Antibody Fv substitutions at a site on MraZ

An arginine, long, positively charged and set in a helix, is the most distinctive residue of this site on the transcriptional regulator MraZ from an Erysipelotrichia bacterium. The binder is an antibody Fv, with VH and VL each numbered sequentially. Every structure here, like every gain, loss or lack of change, is estimated by computation rather than measured.

Target sequence: MWKGGEKSMFSGQYQHNLDAKGRIAVPAKFRNELGDIAVVTRHVDGCLSIFSQQTWDIEEKRLYSLDRNKKAVRLLIDFKLSKLYKLSFDAQGRINLPTELIEVANLEKECVFTGALDEIKLWSKEAWDNREQQIENIDMAEMIEGL

Starting design: VH: EVQLQQSGPELVQPGASVKISCKTSGYTLKVQAIHWVKQSHGKSLEWIGGIITSNGETSYKQSFKDKATLTVDKSSSTAYMELNSLTSEDSAVYYCATAPTDYWGQGTLVTVSA VL: DILLTQSPAILSVSPGERVSFSCRASQSVDDYLHWFQQRINGSPRLLIEYASNSMSGIPSRFSGSGSGTDFTLTINSVESEDIADYYCQQSDEFPLTFGSGTKLEIK

Modelled complex:
Amino acid sequence: MWKGGEKSMFSGQYQHNLDAKGRIAVPAKFRNELGDIAVVTRHVDGCLSIFSQQTWDIEEKRLYSLDRNKKAVRLLIDFKLSKLYKLSFDAQGRINLPTELIEVANLEKECVFTGALDEIKLWSKEAWDNREQQIENIDMAEMIEGL
Amino acid sequence: EVQLQQSGPELVQPGASVKISCKTSGYTLKVQAIHWVKQSHGKSLEWIGGIITSNGETSYKQSFKDKATLTVDKSSSTAYMELNSLTSEDSAVYYCATAPTDYWGQGTLVTVSA
Amino acid sequence: DILLTQSPAILSVSPGERVSFSCRASQSVDDYLHWFQQRINGSPRLLIEYASNSMSGIPSRFSGSGSGTDFTLTINSVESEDIADYYCQQSDEFPLTFGSGTKLEIK
């Protein structure tokens, strides 16, 4: 993870709209770090995960290293890999999200991209607002003491 | 700074061809597409076409399909536009820009002398 | 082709005034509408992407609004450095198209 340096870290928040054809423009900052391919799958928090090929390769190695004799591991692999798509950008910087991904993340017209270190998260606006509200209601200093 | 450096101005005769370069530099900016835009003297901007840098796929405005040819050289991070069969109507400033056009080159003046 | 109609062609205002630039598309472009500033002898500079998202480093006096077919760029309090041509551009479908521009003049 740390060997990725600045090029493997995503940060910030950007609101963009999903259009009627299932396309969404990826913020230029993130496109510059993603490169030619966006690797997209579902995230356990109910949003989508977006990786560059490089950060996906790291996640893939991590998943491969888990003990597949455990049911939870097999469920996680099925959860992520059964809905994994490698998407190219069009000339206007958009990716075309499969309907399946839009549905599993409950994406509506208003969406939010958030950077989360080695991945980008893509949320419906409603889901992100709920997440922000949850964060505001937490005593973060107390929460992180157990780390 | 930026990032898109275009080749210098061209003074050419009618019927000639010109090839304009657009080099991305500075850092490993991963540019997915380059667009080319024409601006005639005192007039608005007109999109010529675009090229996807990873595979060279092109799209052109219909009026430029027989006029312009877009290419890329990934090893040098340089995009090119060749304009053929030049006439005085082709005299303009030509820009390259990234998608969604957030970085622009400085422009290349092409003058076609009578 | 999607026609973008900008009005008016020229805005002439005093420093400190609020101005609005209009751009109307011949069909819906959702939020794929962008605003550019071009000063004399300069390259276009992206101010607002996707109708309302200000680019980094753009003064807060600039804002954009609208969706579908009707879009507005607003400068809340015009400064002398804002003298320029302003263009809208759509990126919904090819061919990409630009409006004819509005020239901002300061009295």
């Amino acid at each position: 993870m740390w060997k990725g340096g600045e090029k493997s870290m995503f940060s910030g928040q950007y609101q963009h709209n999903l259009d009627a054809k299932g396309r969404i423009a990826v913020p230029a900052k993130f496109r510059n770090e993603l490169g030619d391919i966006a690797v997209v799958t579902r995230h356990v928090d109910g949003c989508l995960s977006i990786f560059s090929q490089q950060t996906w390769d790291i996640e893939e190695k991590r998943l491969y290293s888990l003990d597949r004799n455990k049911k939870a591991v097999r469920l996680l692999i099925d959860f992520k890999l059964s809905k994994l798509y490698k998407l190219s950008f069009d000339a206007q910087g958009r990716i075309n999200l499969p309907t399946e991904l839009i549905e599993v993340a409950n994406l509506e017209k208003e969406c939010v991209f958030t950077g989360a270190l080695d991945e980008i998260k893509l949320w419906s606006k409603e889901a992100w607002d709920n997440r922000e509200q949850q964060i505001e209601n937490i005593d973060m200093a107390e929460m992180i003491e157990g780390l | 700074e930026v990032q898109l450096q275009q080749s210098g101005p061209e003074l050419v005769q009618p019927g000639a061809s010109v090839k304009i370069s657009c080099k991305t530099s500075g850092y490993t900016l991963k540019v997915q597409a380059i667009h080319w835009v024409k601006q005639s003297h005192g007039k608005s901007l007109e999109w010529i076409g675009g090229i996807i840098t990873s595979n060279g796929e092109t799209s052109y405005k219909q009026s430029f399909k027989d006029k312009a040819t877009l290419t890329v050289d990934k090893s040098s991070s340089t995009a090119y536009m060749e304009l053929n069969s030049l006439t005085s109507e082709d005299s303009a400033v030509y820009y390259c820009a990234t998608a969604p056009t957030d970085y622009w080159g400085q422009g290349t003046l092409v003058t076609v002398s009578a | 082709d999607i026609l973008l109609t900008q009005s008016p062609a020229i805005l002439s205002v005093s420093p400190g005034e609020r101005v609005s630039f209009s751009c109307r598309a011949s069909q819906s472009v959702d939020d794929y509408l962008h605003w550019f500033q071009q000063r004399i002898n300069g390259s276009p500079r992206l101010l607002i992407e996707y109708a309302s998202n200000s680019m980094s480093g753009i003064p807060s006096r600039f804002s954009g609004s609208g969706s579908g077919t009707d879009f507005t760029l607003t400068i809340n309090s015009v400064e002398s450095e804002d003298i320029a041509d302003y263009y809208c551009q759509q990126s919904d479908e090819f061919p990409l198209t630009f409006g004819s521009g509005t020239k901002l003049e300061i009295k």

Each trial modifies the baseline, the best design so far, and is compared with it.

1. What do VH p.Tyr27Arg and p.Gln32Asn in CDR-H1 do alongside VH p.Ile52Val in CDR-H2? The variant ranks worse. It adds a charge and shortens two side chains, but neither it nor the starting design is placed reliably on the target, so contacts offer no explanation. The baseline stays.

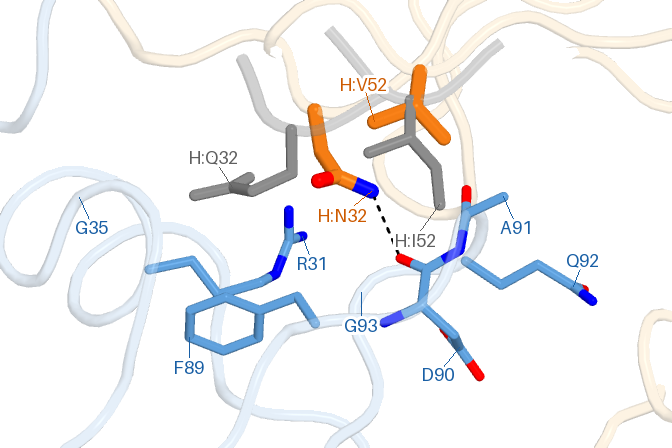
VH p.Gln32Asn and p.Ile52Val near target Arg31, Phe89 and Ala91, with old side chains gray, new ones orange and target residues blue. These views use one predicted model apiece and draw its polar contacts as dashes; the discussion ignores those that don't recur across predictions.

2. What if VH p.Tyr27Arg comes with VH p.Asn55Thr (CDR-H2) and VL p.Phe94Leu (CDR-L3)? This combination ranks better and becomes the baseline. A credible pose emerges, with VL Leu94 against target Gln92, while VH Arg27 and Thr55 make no lasting contact. Flexible leucine may fit better than a rigid ring, though its contribution is not isolated.

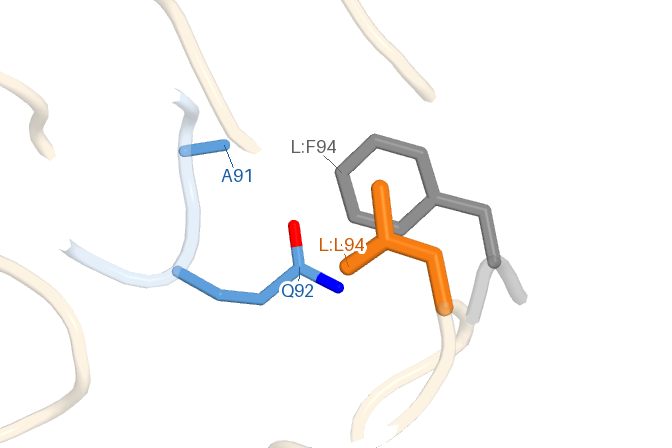
VL p.Phe94Leu beside target Ala91 and Gln92.

3. How does VH p.Gln32Asn fare with VL p.Asp31Glu in CDR-L1? Predicted affinity falls sharply, and both are dropped. VH Gln32 had hydrogen-bonded to the backbone of target Arg31 and Gly35 and packed against Arg31 and Phe89; VL Asp31 had bonded to the backbone of target Asn17. The pose becomes uncertain, perhaps because asparagine lacks glutamine's reach.

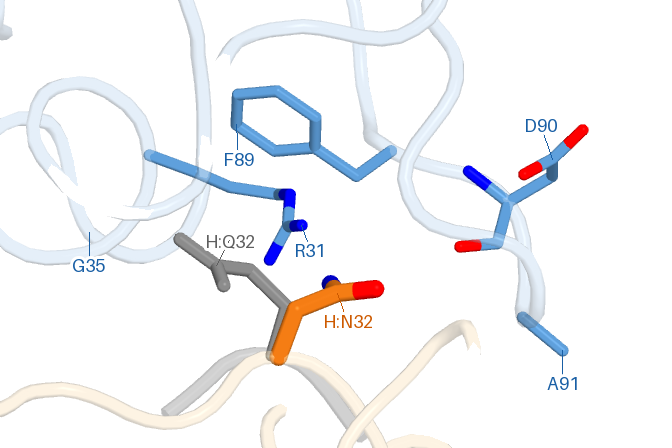
VH p.Gln32Asn among target Arg31, Gly35 and Phe89.

4. What follows from VH p.Thr28Asn (CDR-H1), VH p.Ser54Tyr (CDR-H2) and VL p.Leu94Phe? The calculation strongly disfavors them, leaving no dependable pose and no new baseline. VH Thr28 had no stable contact, but VH Ser54 lay against target Asp36 and VL Leu94 against Gln92. Either new ring could crowd its neighbor.

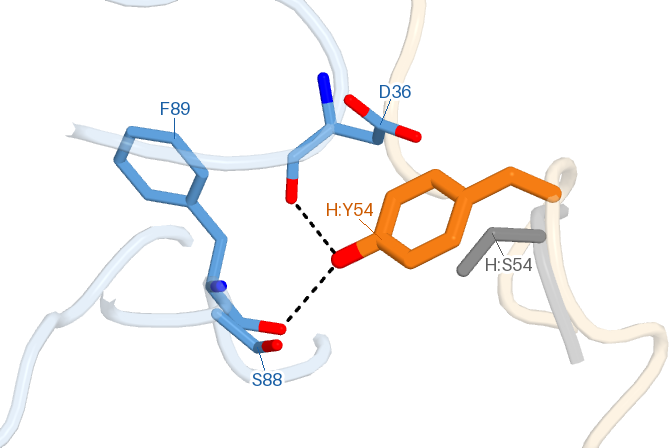
VH p.Ser54Tyr near target Asp36, Ser88 and Phe89.

5. Where do VH p.Leu29Val (CDR-H1) and VL p.Asp31Thr and p.Tyr32Lys (CDR-L1) lead? The design ranks far better, and all three carry forward. VH Val29 meets target Asn32, which leucine did not steadily reach, and VL Asp30 now touches target Asn17. Yet VL Thr31 gives up the Asn17 backbone bond, and VL Lys32 trades tyrosine's packing on target Ala25 and Arg94 for a like charge near Arg94. With further contacts lost elsewhere, the interface does not readily explain the gain.

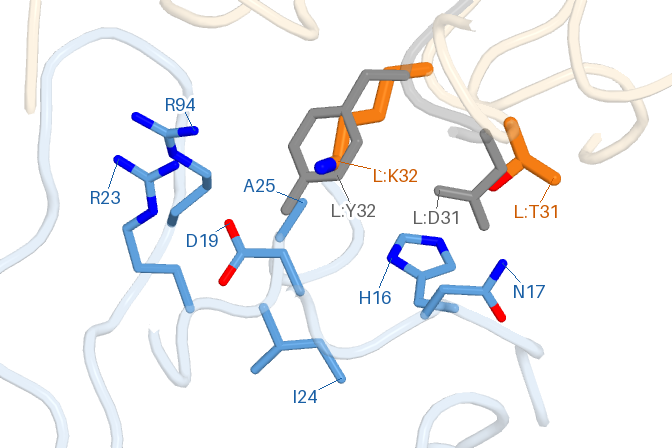
VL p.Tyr32Lys and p.Asp31Thr near target Asn17, Ala25 and Arg94.

6. What comes of VH p.Lys30Phe (CDR-H1), VH p.Ala99Ser (CDR-H3) and VL p.Leu94Trp? The variant ranks far worse and is set aside, its placement unresolved. VH Lys30 had rested on target Gly35, the VH Ala99 backbone had bonded to target Arg31, and VL Leu94 had met Gln92. Serine retains that backbone, so the bulky aromatics are plausible suspects.

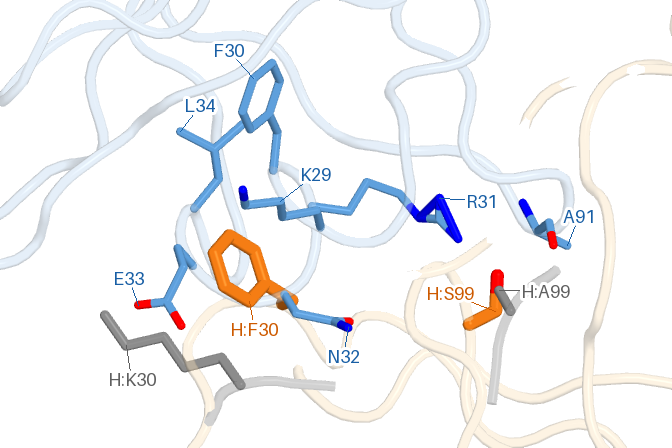
VH p.Lys30Phe and p.Ala99Ser, overlaid on the baseline pose, near target Arg31, Asn32 and Ala91.

7. How do VH p.Ile52Tyr, VH p.Ala99Trp and VL p.Leu96Thr (CDR-L3) compare with the baseline? Predicted affinity drops steeply, so none is kept. VH Ile52 had packed against target Asp90 and Ala91, while VL Leu96 only grazed Gln92. No reliable pose remains; large rings may not fit there or where VH Ala99 approaches target Arg31.

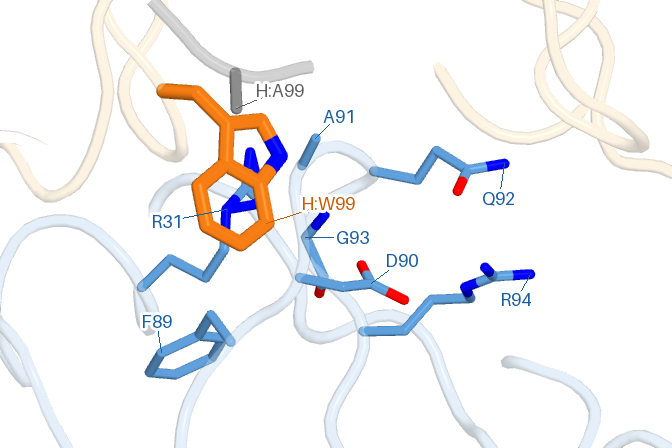
VH p.Ala99Trp, overlaid on the baseline pose, near target Arg31 and Phe89 through Arg94.

8. What is the effect of VH p.Ile52Val with VL p.Asn53Pro (CDR-L2) and p.Leu94Thr? The set is strongly disfavored by the calculation and discarded. VH Val52 preserves the Asp90 and Ala91 contacts. However, VL Pro53, lacking asparagine's amide, loses the hydrogen bond to target His16 and the packing on Tyr14, and VL Thr94 scarcely reaches Gln92. A salt bridge from VH Asp102 to target Arg31 also disappears. These losses probably outweigh new packing elsewhere on Ala91 and Gln92.

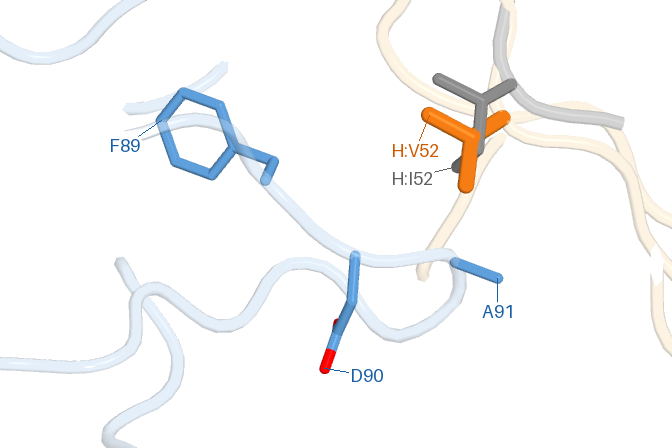
VH p.Ile52Val beside target Phe89, Asp90 and Ala91.

9. What happens with VH p.Ile52Pro, VH p.Pro100Ser (CDR-H3) and VL p.Asp30Leu (CDR-L1)? They rank far worse, with no trustworthy pose, and the baseline holds. Leucine's side chain cannot reproduce the hydrogen bond from VL Asp30 to target Asn17. Moving prolines may also reshape the loops at target Asp90 and Ala91 and at Arg31, which VH Pro100 had brushed.

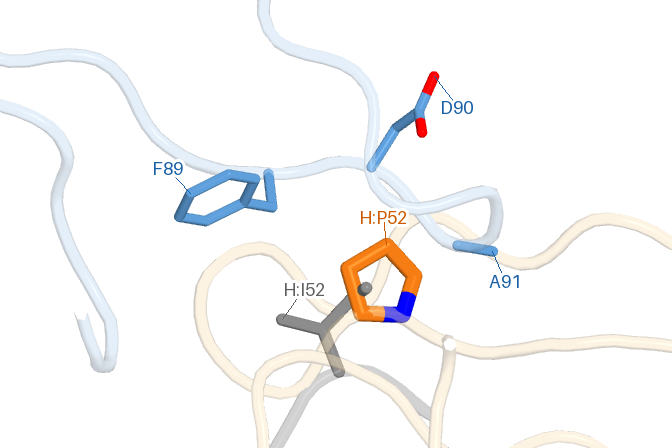
VH p.Ile52Pro beside target Phe89, Asp90 and Ala91.

10. How does the design respond to VH p.His35Leu (CDR-H1) with VL p.Asn53Asp and p.Leu94Thr? Predicted affinity falls a long way, and the baseline is retained. VH His35 had packed on target Ala91 and bonded to its backbone, a bond leucine's side chain cannot make. VL Asp53 puts charge where a neutral amide met target Tyr14 and His16, and VL Thr94 is shorter than leucine. Without a settled pose, the cause stays open.

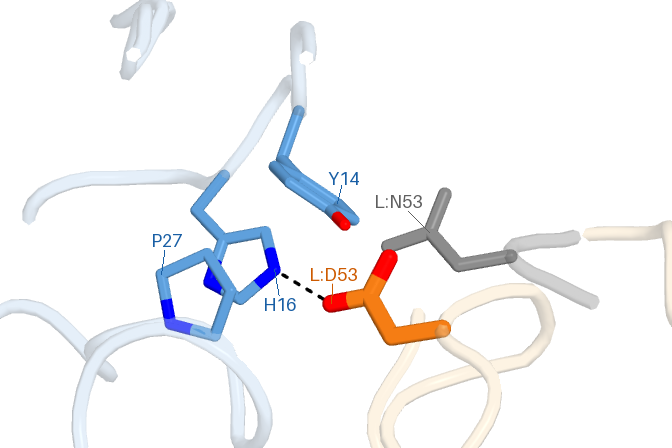
VL p.Asn53Asp near target Tyr14, His16 and Pro27.

11. What do VL p.Ser91Tyr, p.Glu93Ser and p.Leu94Ser do together in CDR-L3? The variant ranks worse and is not adopted. VL Tyr91 keeps the backbone bond to target Gln92, and VL Ser93 skims Gln92 as glutamate did, but VL Ser94 loses most of leucine's contact. VH gains contacts, including a hydrogen bond from its Tyr103 to target Asn32, while packing on target Asp36 and Ala25 is lost. Reduced packing may explain the decline.

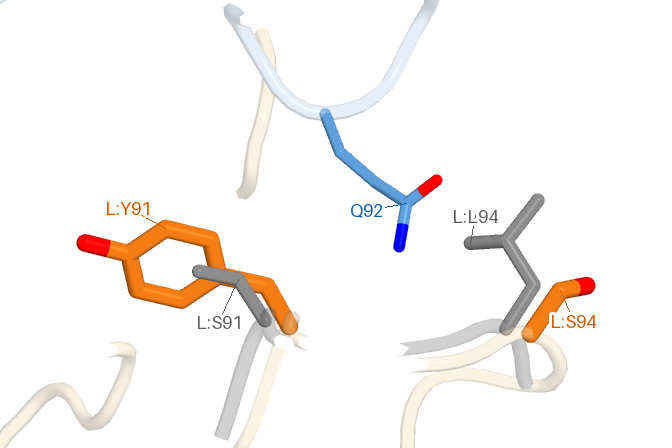
VL p.Ser91Tyr and p.Leu94Ser around target Gln92.

12. What results from VH p.Arg27Tyr, VH p.Pro100Trp and VL p.Leu94Ile? The calculation heavily disfavors the trio, which has no convincing pose and is dropped. VH Arg27 had no persistent contact to lose. Tryptophan might crowd target Arg31, which proline touched lightly, or isoleucine's branching might alter the fit against Gln92.

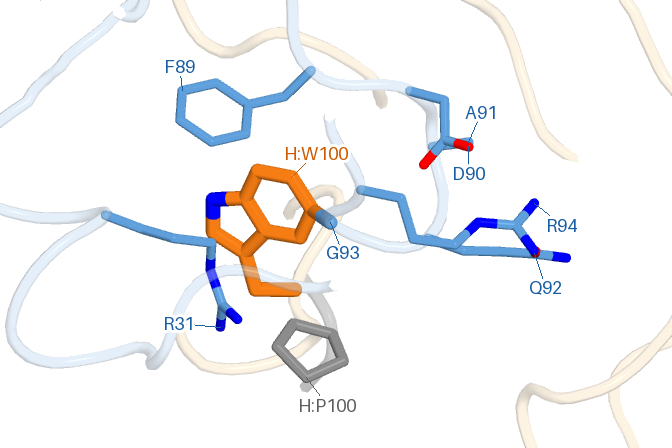
VH p.Pro100Trp near target Arg31 and Phe89 through Arg94.

13. How do VL p.Asp30Tyr, p.Tyr50Lys (CDR-L2) and p.Asn53Leu fare? The design ranks far worse, and the baseline stands. VL Asp30 and Asn53 had hydrogen-bonded to target Asn17 and His16 respectively, and the VL Tyr50 ring had covered target His16 and Ala25. The pose is now indeterminate, plausibly because polar partners and a flat packing surface go at once.

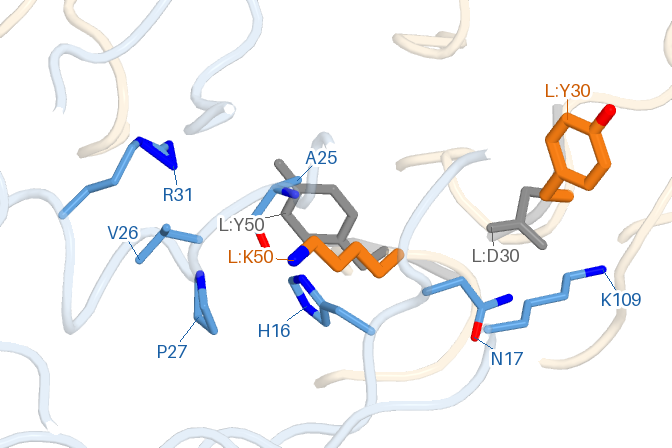
VL p.Tyr50Lys and p.Asp30Tyr, overlaid on the baseline pose, near target His16, Asn17, Ala25 and Lys109.

14. What about VH p.Val29Leu with VL p.Thr31Glu? Predicted affinity rises, making this the baseline. VH Leu29 touches target Asn32 as valine did. Where threonine had no steady partner, VL Glu31 packs on target His16 and bonds to the Asn17 backbone. VL Asp30 gains a salt bridge with target Lys109, the VL Asp92 backbone bonds to target Arg94, and VL Lys32 no longer sits close to that arginine. Glutamate's reach and acceptor oxygens probably help, which casts more suspicion on VH Asn32 in trial 3.

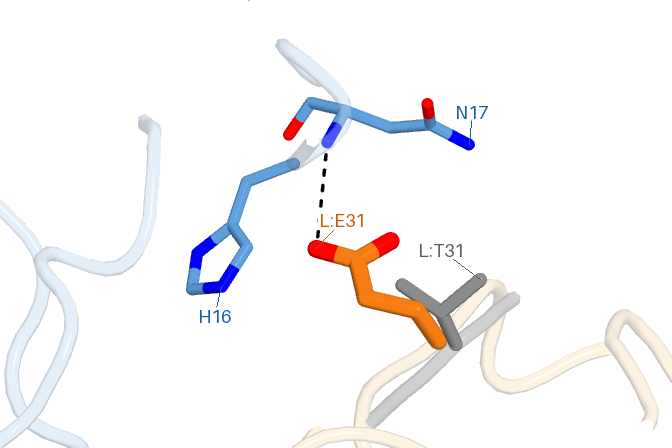
VL p.Thr31Glu beside target His16 and Asn17.

15. What do VH p.Asp102Gly (CDR-H3), VL p.Lys32Ser and VL p.Tyr50Ser bring? They rank far worse and are left behind. VH Gly102 loses the packing on target Ala28, and VL Ser32 loses lysine's faint contact with target Asn17 and Ala25. VL Ser50 merely brushes target His16, where tyrosine covered it and Ala25. The smaller residues probably leave this surface underfilled.

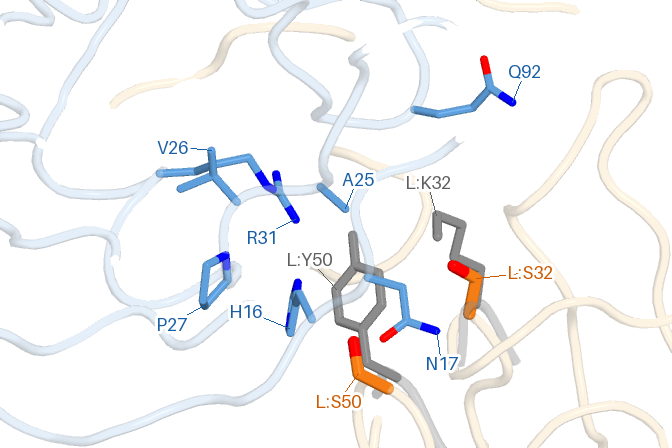
VL p.Tyr50Ser and p.Lys32Ser near target His16, Asn17 and Ala25.

16. What happens under VH p.Ile52His and p.Pro100His? Predicted affinity falls markedly, and neither is retained. Isoleucine had packed on target Asp90 and Ala91, and proline on Arg31. Polar rings may suit these spots less than aliphatic side chains, but there is no firm pose to inspect.

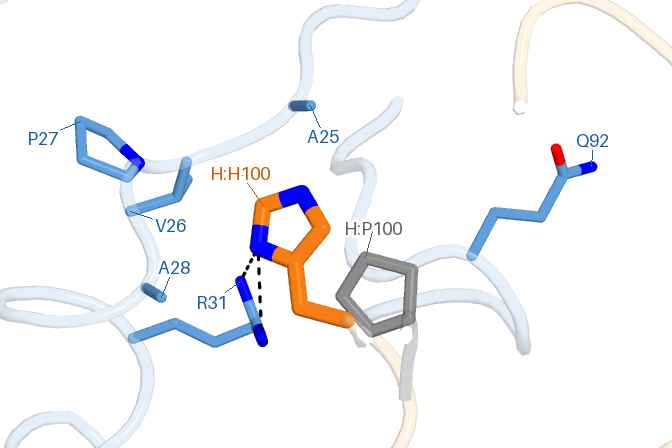
VH p.Pro100His near target Ala28, Arg31 and Gln92.

17. How do VH p.Lys30Gly, VH p.Pro100Phe and VL p.Glu31Asp perform? They are strongly disfavored by the calculation, so the baseline remains. VH Gly30 exchanges packing on target Gly35 for glancing contact with Arg31 and Asn32. VL Asp31 keeps the Asn17 backbone bond but packs on Asn17 instead of His16. VH Phe100 touches target Arg31 and adds Gly93, yet the VH Ala99 backbone bond to Arg31 goes. Salt bridges appear from VH Arg27 to target Glu33 and VL Glu49 to Arg31, but apparently do not compensate.

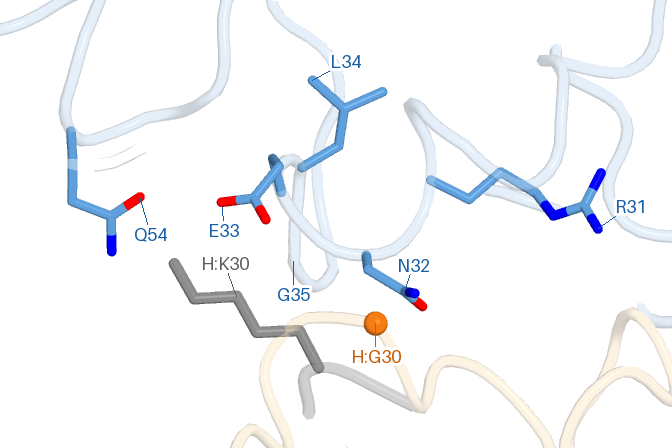
VH p.Lys30Gly near target Arg31, Asn32 and Gly35.

The best design comes from trial 14. It ranks far better than the start, has a confidently predicted interface, and carries VH p.Tyr27Arg and p.Asn55Thr with VL p.Asp31Glu, p.Tyr32Lys and p.Phe94Leu.

Final design: VH: EVQLQQSGPELVQPGASVKISCKTSGRTLKVQAIHWVKQSHGKSLEWIGGIITSTGETSYKQSFKDKATLTVDKSSSTAYMELNSLTSEDSAVYYCATAPTDYWGQGTLVTVSA VL: DILLTQSPAILSVSPGERVSFSCRASQSVDEKLHWFQQRINGSPRLLIEYASNSMSGIPSRFSGSGSGTDFTLTINSVESEDIADYYCQQSDELPLTFGSGTKLEIK

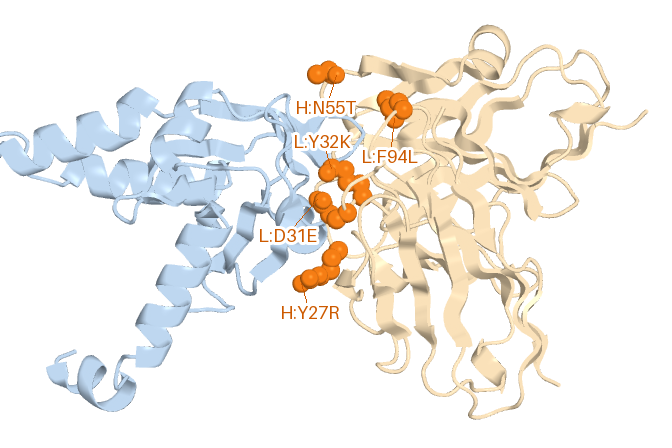
The whole final complex, target pale blue and binder pale orange, with side chains that differ from the start as orange spheres.

What does this target want? No substitution is tested alone, so the preferences are inferred. Around target Arg31, the predictions favor a long amide at VH Gln32 to reach the Arg31 and Gly35 backbone, and compact VH Ala99 and Pro100. VH Leu29, Lys30 and Asp102 supply packing on target Asn32, Gly35 and Ala28, whose backbone also bonds to VL framework Glu49. At target Asp90 through Gln92, they favor aliphatic VH Ile52 and VL Leu94, hydrogen-bonding VH His35, and backbone bonds from VL Ser91 and Asp92. Near target Tyr14, His16, Asn17 and Lys109, they favor acidic VL Asp30 and Glu31, aromatic VL Tyr50 and a neutral amide at VL Asn53.

The predictions disfavor combinations that put large rings at VH 30, 52, 54, 99 or 100 or VL 94, shrink the side chains that provide packing, or remove hydrogen-bonding groups aimed at the target's backbone.